Stepwise substitutions in a nanobody against a peptidoglycan binding domain-containing protein

The target was a peptidoglycan binding domain-containing protein from Alphaproteobacteria.

Target sequence: MQVNAGGNAIKILQRLMQNFGQNLTVDGALGPKTCKIAHELWAQAPDHTVDAYGIARRNYYYQLADRRATSRKYARRRDGGKGGWIRRAEEFISPRFQLTDMEHQQRTASWA

Starting nanobody, numbered sequentially along its chain: EVQLVESGGGLVQAGGSLRLSCVASGIDLSDVLNAWYRQPPGNERDWVATISGDITYYADSVKGRFTVSRDNAKNTLYLQMNSLEPEDTATYYCWDLKFNIWGQGTLVTVSS

Computed backbone of the complex, before any changes:
């Protein structure tokens, strides 16, 4: 894996662009096509695009903790509350799209 | 319990129409991004249509024939499919970005 601070973040963005109907490869590279599509989406619907990306990043962290039990402490505190990964991701998500405490607890209920 | 339930699939002759419904329970459908995907027999799941706020997006193969819509009062996502072709045969799934959840799918079979 190449050392690149934005590689996983770029893949998350590229997958989100596909959900907006954009035809591009999810390769983790911030190339000309990805940059052009990002500019167009942010220009057309800036609030929706920002929230969608933040939600996509939050989803990624839950999925990572689903797969990696040793990472669950970063997504869920001992008291069952939102861990640092989730709180950080939600800083860029409008309050109405953030998970409630109950929704978070339900999302992580299967984690022993 | 949080779930999405699709309905409205069935057997239809080429040229016909169907309207699919996806009812959400335990959550409200988000304004950020809801989508329809389909999985043709023996193939990978393909993106069909997305609605984000008031903006809709369509795969080239369905543009002009399919219309995605959302009725917030009924907590339901719709896909109106017109001028159906045999290659539209697939199991259709709805998806919600906020909770990253999928429905169980509804089968559409288009006979020639």

All structures and binding effects described here were computed, not measured.

Following D31I in CDR1, the complex showed essentially unchanged predicted binding. The binder's Asp31 had only grazed target His48, Arg96 and Phe97, whereas isoleucine rested against His48 and Phe97. The added nonpolar contact brought no clear benefit, and the starting design remained the running best.

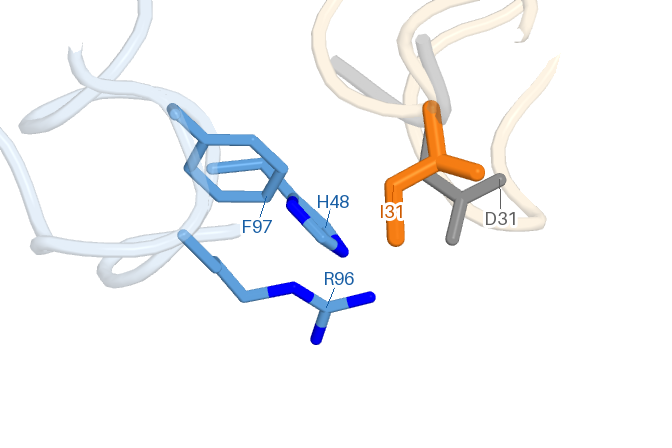
D31I beside target His48, Arg96 and Phe97, with the old side chain in gray, the new one in orange and target residues in blue. The close-ups each come from a single predicted structure, whose polar contacts are dashed; only those that persist from model to model count as bonds in the text.

Relative to the running best, D31L, V32M, F99K and N100T together greatly weakened the predicted association. In CDR1, Leu31 made little contact, while Met32 kept valine's target partners, Asp51, Ala52, Ile55 and Phe97, and added His48. In CDR3, Thr100 still met target Asn59, but Lys99 traded phenylalanine's packing against target Leu99 and Glu103 for a salt bridge to Glu103. Losing the ring may have been costly, although this step did not isolate it.

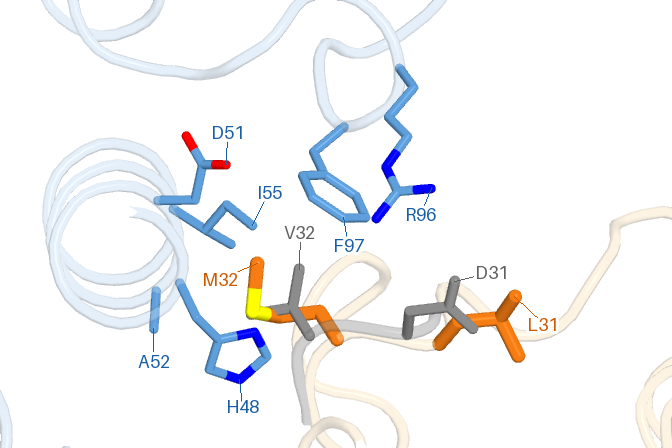
V32M and D31L near target His48, Asp51, Ala52, Ile55 and Phe97.

Next came T50D in CDR2, which worsened predicted binding sharply. The binder's Thr50 had lain against target Asn19 and hydrogen-bonded to its backbone; aspartate merely skimmed Asn19, Phe20 and Gly21. A carboxylate lacks threonine's hydroxyl donor and methyl group and is costly to remove from water, which probably made it a poor fit.

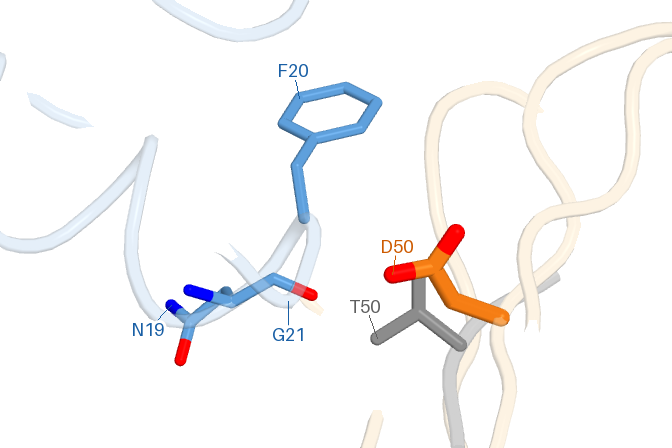
T50D beside target Asn19, Phe20 and Gly21.

With L97P in CDR3, the binder was expected to bind much less readily. Its Leu97 had packed against target Ala52 and Ile55 and made a backbone hydrogen bond to Asn59. The variant could not be placed reliably on the target, so the loss of leucine's bulk and proline's stiffening of the loop were only possible explanations.

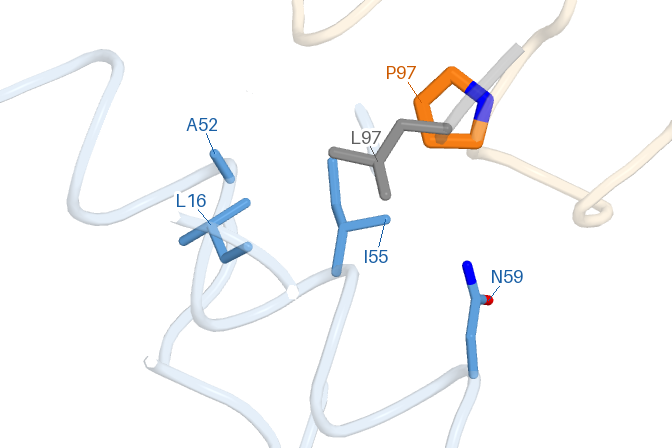
L97P with target Leu16, Ala52, Ile55 and Asn59.

Following V32F, T50E, F99H and N100L, the complex showed severely impaired binding in the prediction. These substitutions altered contact residues in all three CDRs, including the valine facing target Ala52 and the threonine bonded to target Asn19. No dependable binding geometry emerged, leaving no new contacts to interpret.

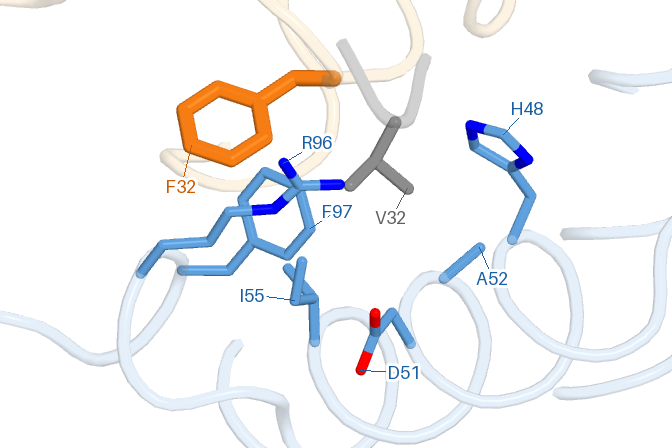
V32F, with the variant laid onto the earlier design's pose, near target His48, Asp51, Ala52, Ile55 and Phe97.

Compared with the running best, D28T, L33P, S52A and N100D weakened the modelled association. Binder position 28 stayed clear of the target. Replacing Leu33 shifted that position's packing from target Asn19 and Phe20 to Phe20 and Ala52, and the binder's Val32 lost target Ala52. In CDR2, alanine loosened serine's contact with target Phe20. The binder's Asp100 gained a hydrogen bond to target Gln63, apparently too little to offset the other changes.

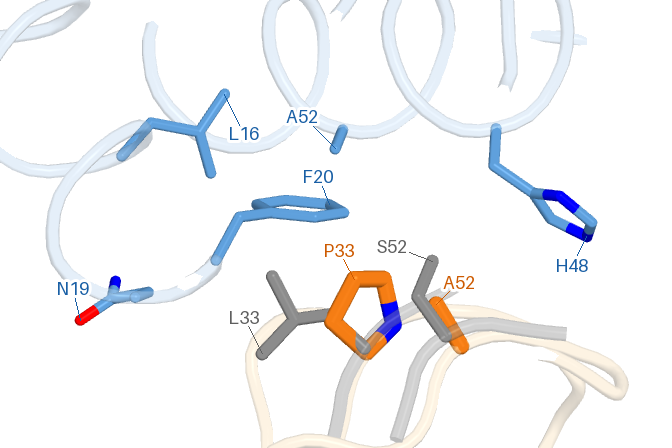
L33P and S52A near target Leu16, Asn19, Phe20, His48 and Ala52.

The next substitution was S52F in CDR2, which improved predicted binding. Serine had packed only against target Phe20, whereas phenylalanine also reached Ala45, His48 and Thr49. The binder's Thr50 now settled against Phe20 as well. The large ring probably covered surface that serine had left unused, and this variant became the running best.

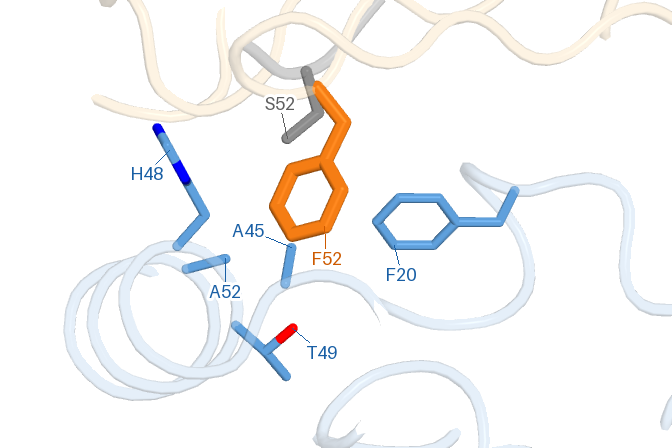
S52F among target Phe20, Ala45, His48, Thr49 and Ala52.

With S30E added in CDR1, the binder was predicted to bind less readily. Serine had brushed target Phe97, and glutamate made only glancing contact with Arg96 and Phe97. Meanwhile, the binder's neighboring Asp31 lost a salt bridge that it made to target Arg96 in the running best. That loss may have mattered here because no firm contact replaced it.

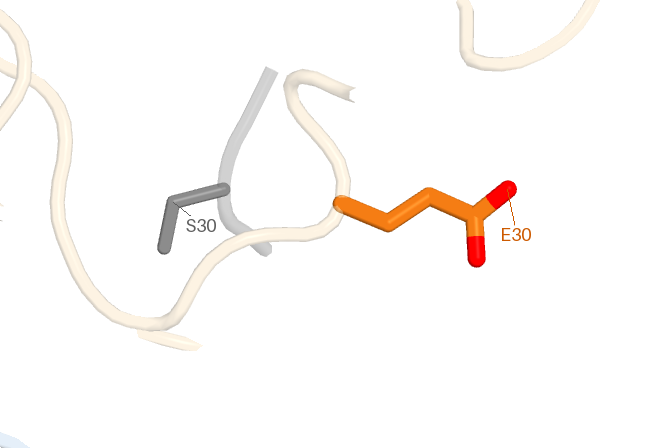
S30E, with the old binder laid onto the new pose and no target residue close enough to be drawn.

Following N100T in CDR3, the complex showed impaired binding in the model. Asparagine and threonine both sat at the fringe of target Asn59 and Gln63, while the binder's Lys98 shifted its packing from target Phe97 to Leu99. These modest differences did not clearly explain the decline.

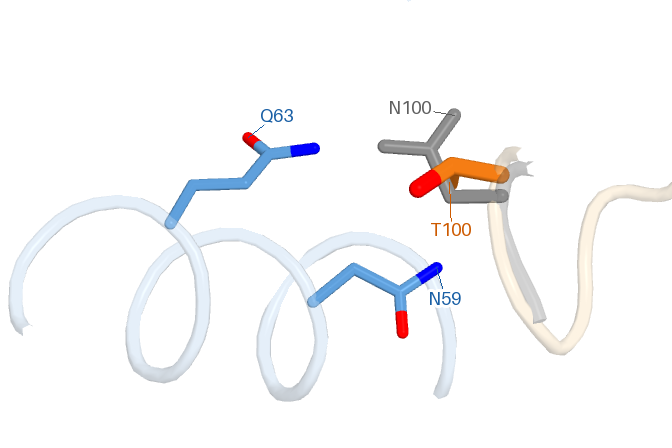
N100T beside target Asn59 and Gln63.

Relative to the running best, L97P, now tried alongside Phe52, greatly weakened the predicted association. Proline preserved the backbone hydrogen bond to target Asn59 but gave up leucine's packing against Leu16, Ala52 and Ile55. This suggested that the position needed a nonpolar side chain reaching the target's helices, and that the backbone bond alone was insufficient.

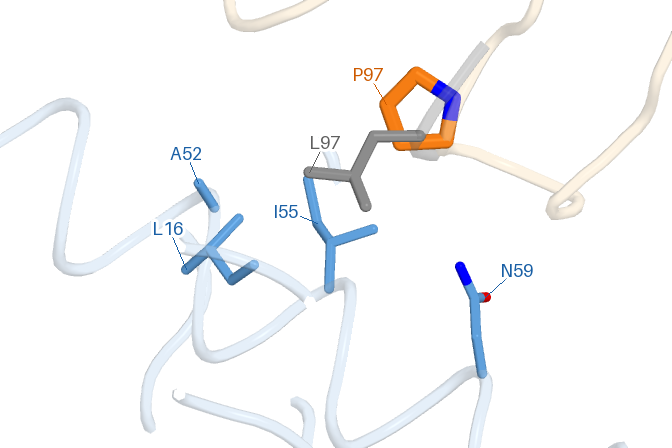
L97P in the Phe52 binder, near target Leu16, Ala52, Ile55 and Asn59.

The next step combined L33F, I55N, W95Y and N100L, which worsened predicted binding considerably. The binder's Phe33 kept target Phe20 but exchanged Asn19 for Leu16 and Ala52, and Tyr95 retained little of tryptophan's contact with Asn19. Binder position 55 left target Gln44 to hydrogen-bond with His48, while Leu100 leaned on target Asn59 and Gln63. The binder's Val32 and Phe52 also lost or changed partners. Reduced coverage of target Asn19 was a plausible cause, but no single substitution could be blamed.

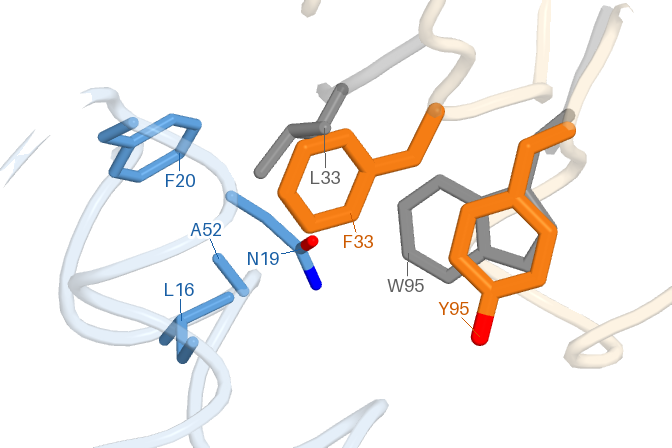
L33F and W95Y near target Leu16, Asn19, Phe20 and Ala52.

Carrying G53L in CDR2, the binder was expected to bind less readily. Glycine had scarcely reached target His48, whereas leucine packed against His48 and Phe97. However, the binder's Val32, Thr50 and Phe52 lost their packing against target Ala52, Phe20 and Thr49, respectively. The added bulk seemed to gain its contacts by displacing its neighbors.

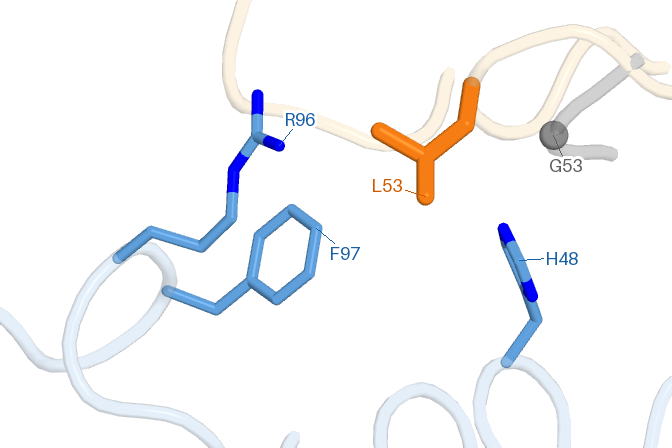
G53L beside target His48, Arg96 and Phe97.

Following V32F, T50D, I55P and L97F, the complex showed much poorer predicted binding. The binder's Val32 and Leu97 had shared the surface around target Ala52 and Ile55, where larger rings might have been crowded, and its own Ile55 had rested on target Gln44. The variant's placement was too uncertain to test that idea, and T50D had already been damaging alone.

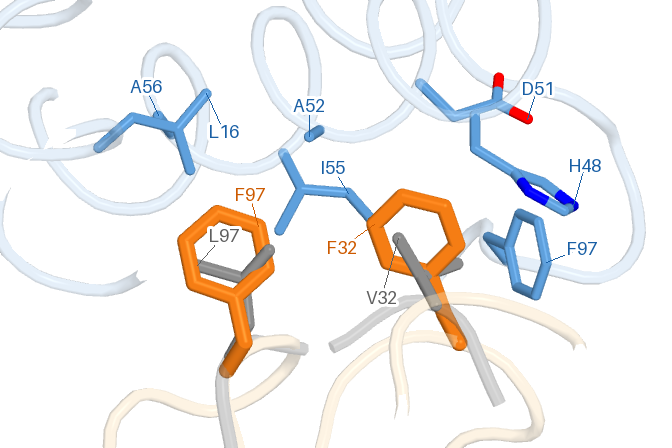
V32F and L97F near target Leu16, Asp51, Ala52, Ile55, Ala56 and Phe97.

Against the running best, D28L, S30E, N34S and N100D strengthened the predicted association. In CDR1, Leu28 lightly touched target Glu103, Glu30 packed against target Phe97, and position 34 still made no steady contact. In CDR3, Asp100 hydrogen-bonded to target Gln63, whose amide can donate to a carboxylate. The binder's Leu33, Leu97 and Phe99 gained packing against target Leu16, Ala56 and Arg107, respectively. In exchange, its Asp31 lost the salt bridge to target Arg96, and its Lys98 let go of target Arg58 and Phe97.

Because S30E had been unfavorable alone and N100D had appeared in an unfavorable group, the gain could be credited only to the combination, perhaps through a snugger overall fit. All four substitutions joined Phe52 in the new running best.

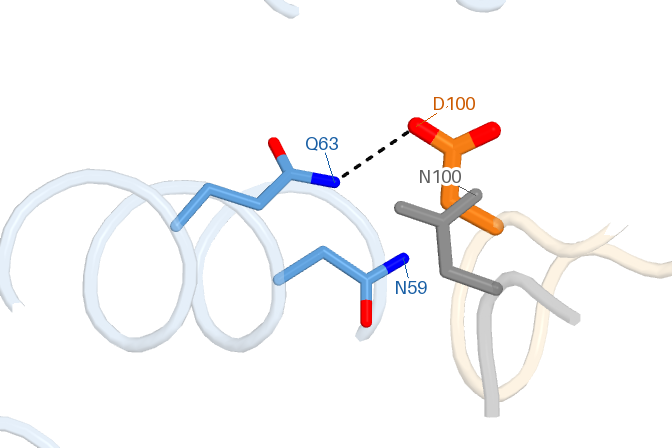
N100D beside target Asn59 and Gln63.

Then came L28T, E30S, L33P and S34L in CDR1, which worsened predicted binding markedly. The binder's Leu33 had covered target Leu16 and Phe20, but proline reached only Ala52. Binder Ser30 had little hold on target Phe97, and Thr28 and Leu34 made no steady contact. As in the earlier group containing L33P, the binder's Val32 lost target Ala52, hinting that proline distorted the loop. The salt bridge from binder Asp31 to target Arg96 returned without rescuing the design.

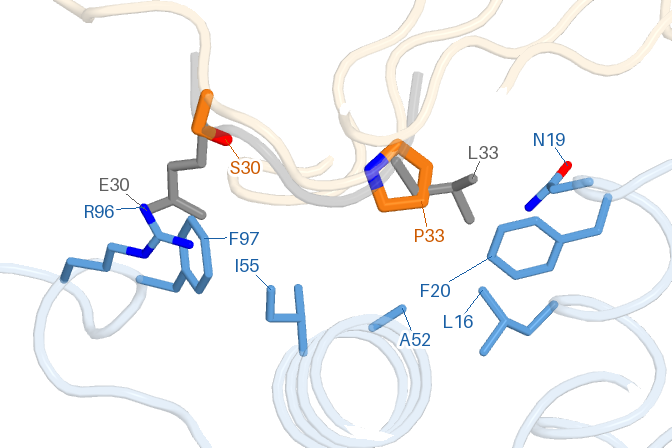
L33P and E30S near target Leu16, Phe20, Ala52, Arg96 and Phe97.

With V32K, I55L, K98R and F99H, the binder was predicted to bind far less readily. Its Arg98 kept lysine's salt bridge to target Glu103 and added hydrogen bonds to target Arg58 and the backbone of Phe97 and Gln98. Binder His99 also bonded to Glu103, and binder Leu55 still rested on target Gln44. Lysine at binder position 32, however, lost valine's packing against target Ala52 and Ile55. A charge at this nonpolar site may have outweighed the polar gains, although it was not tested alone.

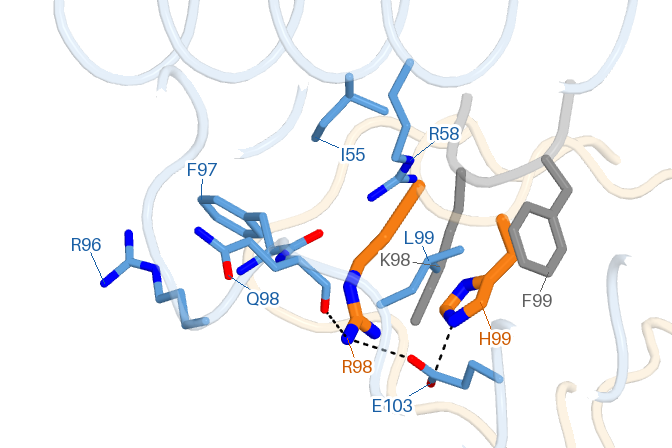
K98R and F99H near target Arg58, Phe97, Gln98, Leu99 and Glu103.

Following V32I, F52D, G53E and K98L, the modelled complex showed greatly impaired binding. The binder's Ile32 broadened its contacts, and both Asp52 and Glu53 hydrogen-bonded to target His48. Yet Asp52 no longer reached target Ala45 or Thr49, and binder Leu98 traded the salt bridge with target Glu103 for packing against target Ile55 and Phe97. Removing the ring and placing adjacent negative charges in CDR2 were likely contributors.

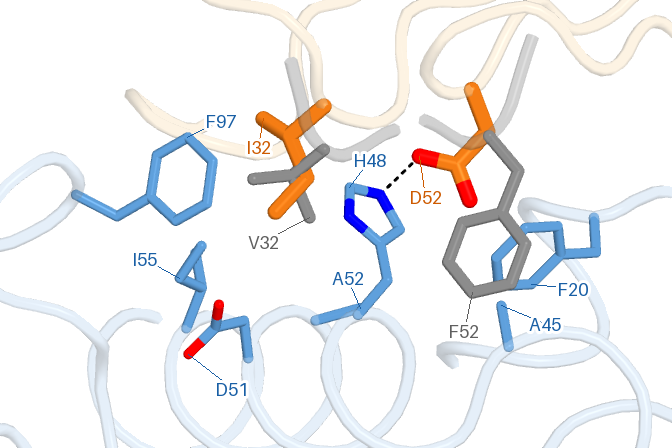
V32I and F52D near target Phe20, Ala45, His48, Ala52, Ile55 and Phe97.

Relative to the running best, the reversion F52S greatly weakened the predicted association. Serine kept target Phe20 but lost Ala45, His48 and Thr49. The binder's Leu33 also parted from target Leu16, and its framework Trp47 lost a hydrogen bond to the backbone of target Asn19. This single substitution isolated the value of Phe52 and suggested that the ring also supported neighboring contacts.

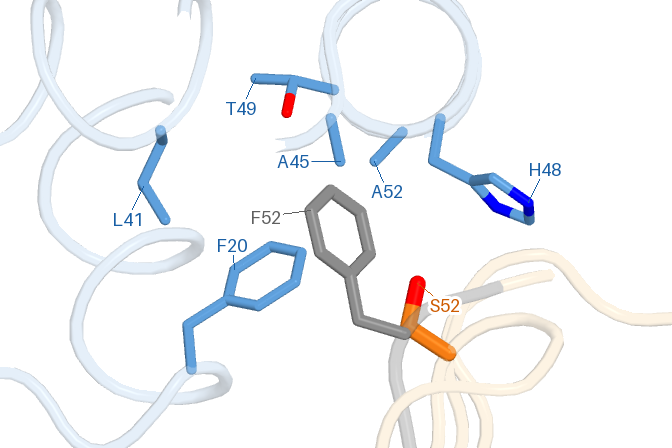
F52S among target Phe20, Leu41, Ala45, His48, Thr49 and Ala52.

The best design overall carried D28L, S30E, N34S, S52F and N100D. It was predicted to bind far better than the starting nanobody, with a confidently modelled interface.

Final sequence: EVQLVESGGGLVQAGGSLRLSCVASGILLEDVLSAWYRQPPGNERDWVATIFGDITYYADSVKGRFTVSRDNAKNTLYLQMNSLEPEDTATYYCWDLKFDIWGQGTLVTVSS

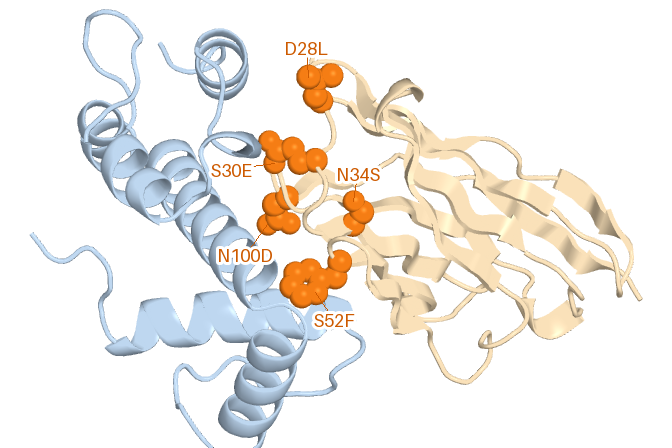
The whole final complex, with the target in pale blue, the binder in pale orange and side chains that differ from the start as orange spheres.

The predictions favored a binder with well-fitted nonpolar side chains against the target's helices. The clearest preferences were for a large aromatic ring at binder position 52, spanning target Phe20, Ala45, His48 and Thr49; leucine at 97, against target Leu16, Ala52, Ile55 and Ala56; and threonine at 50, bonded to the backbone of target Asn19. Grouped substitutions gave less direct support for keeping the binder's aliphatic Val32 and Leu33 and aromatic Trp95 and Phe99. Around this core, the best design made polar links from Tyr37 and Trp47 to target Asn19, Tyr57 to target Gln44, Lys98 to target Glu103, and Asp100 to target Gln63.

The predictions disfavored proline at binder position 97, an acid at 50, a small side chain at 52 and leucine's bulk at 53, and less certainly proline at 33 or a charge at 32. Extra hydrogen bonds and salt bridges generally did not compensate when the central packing was lost.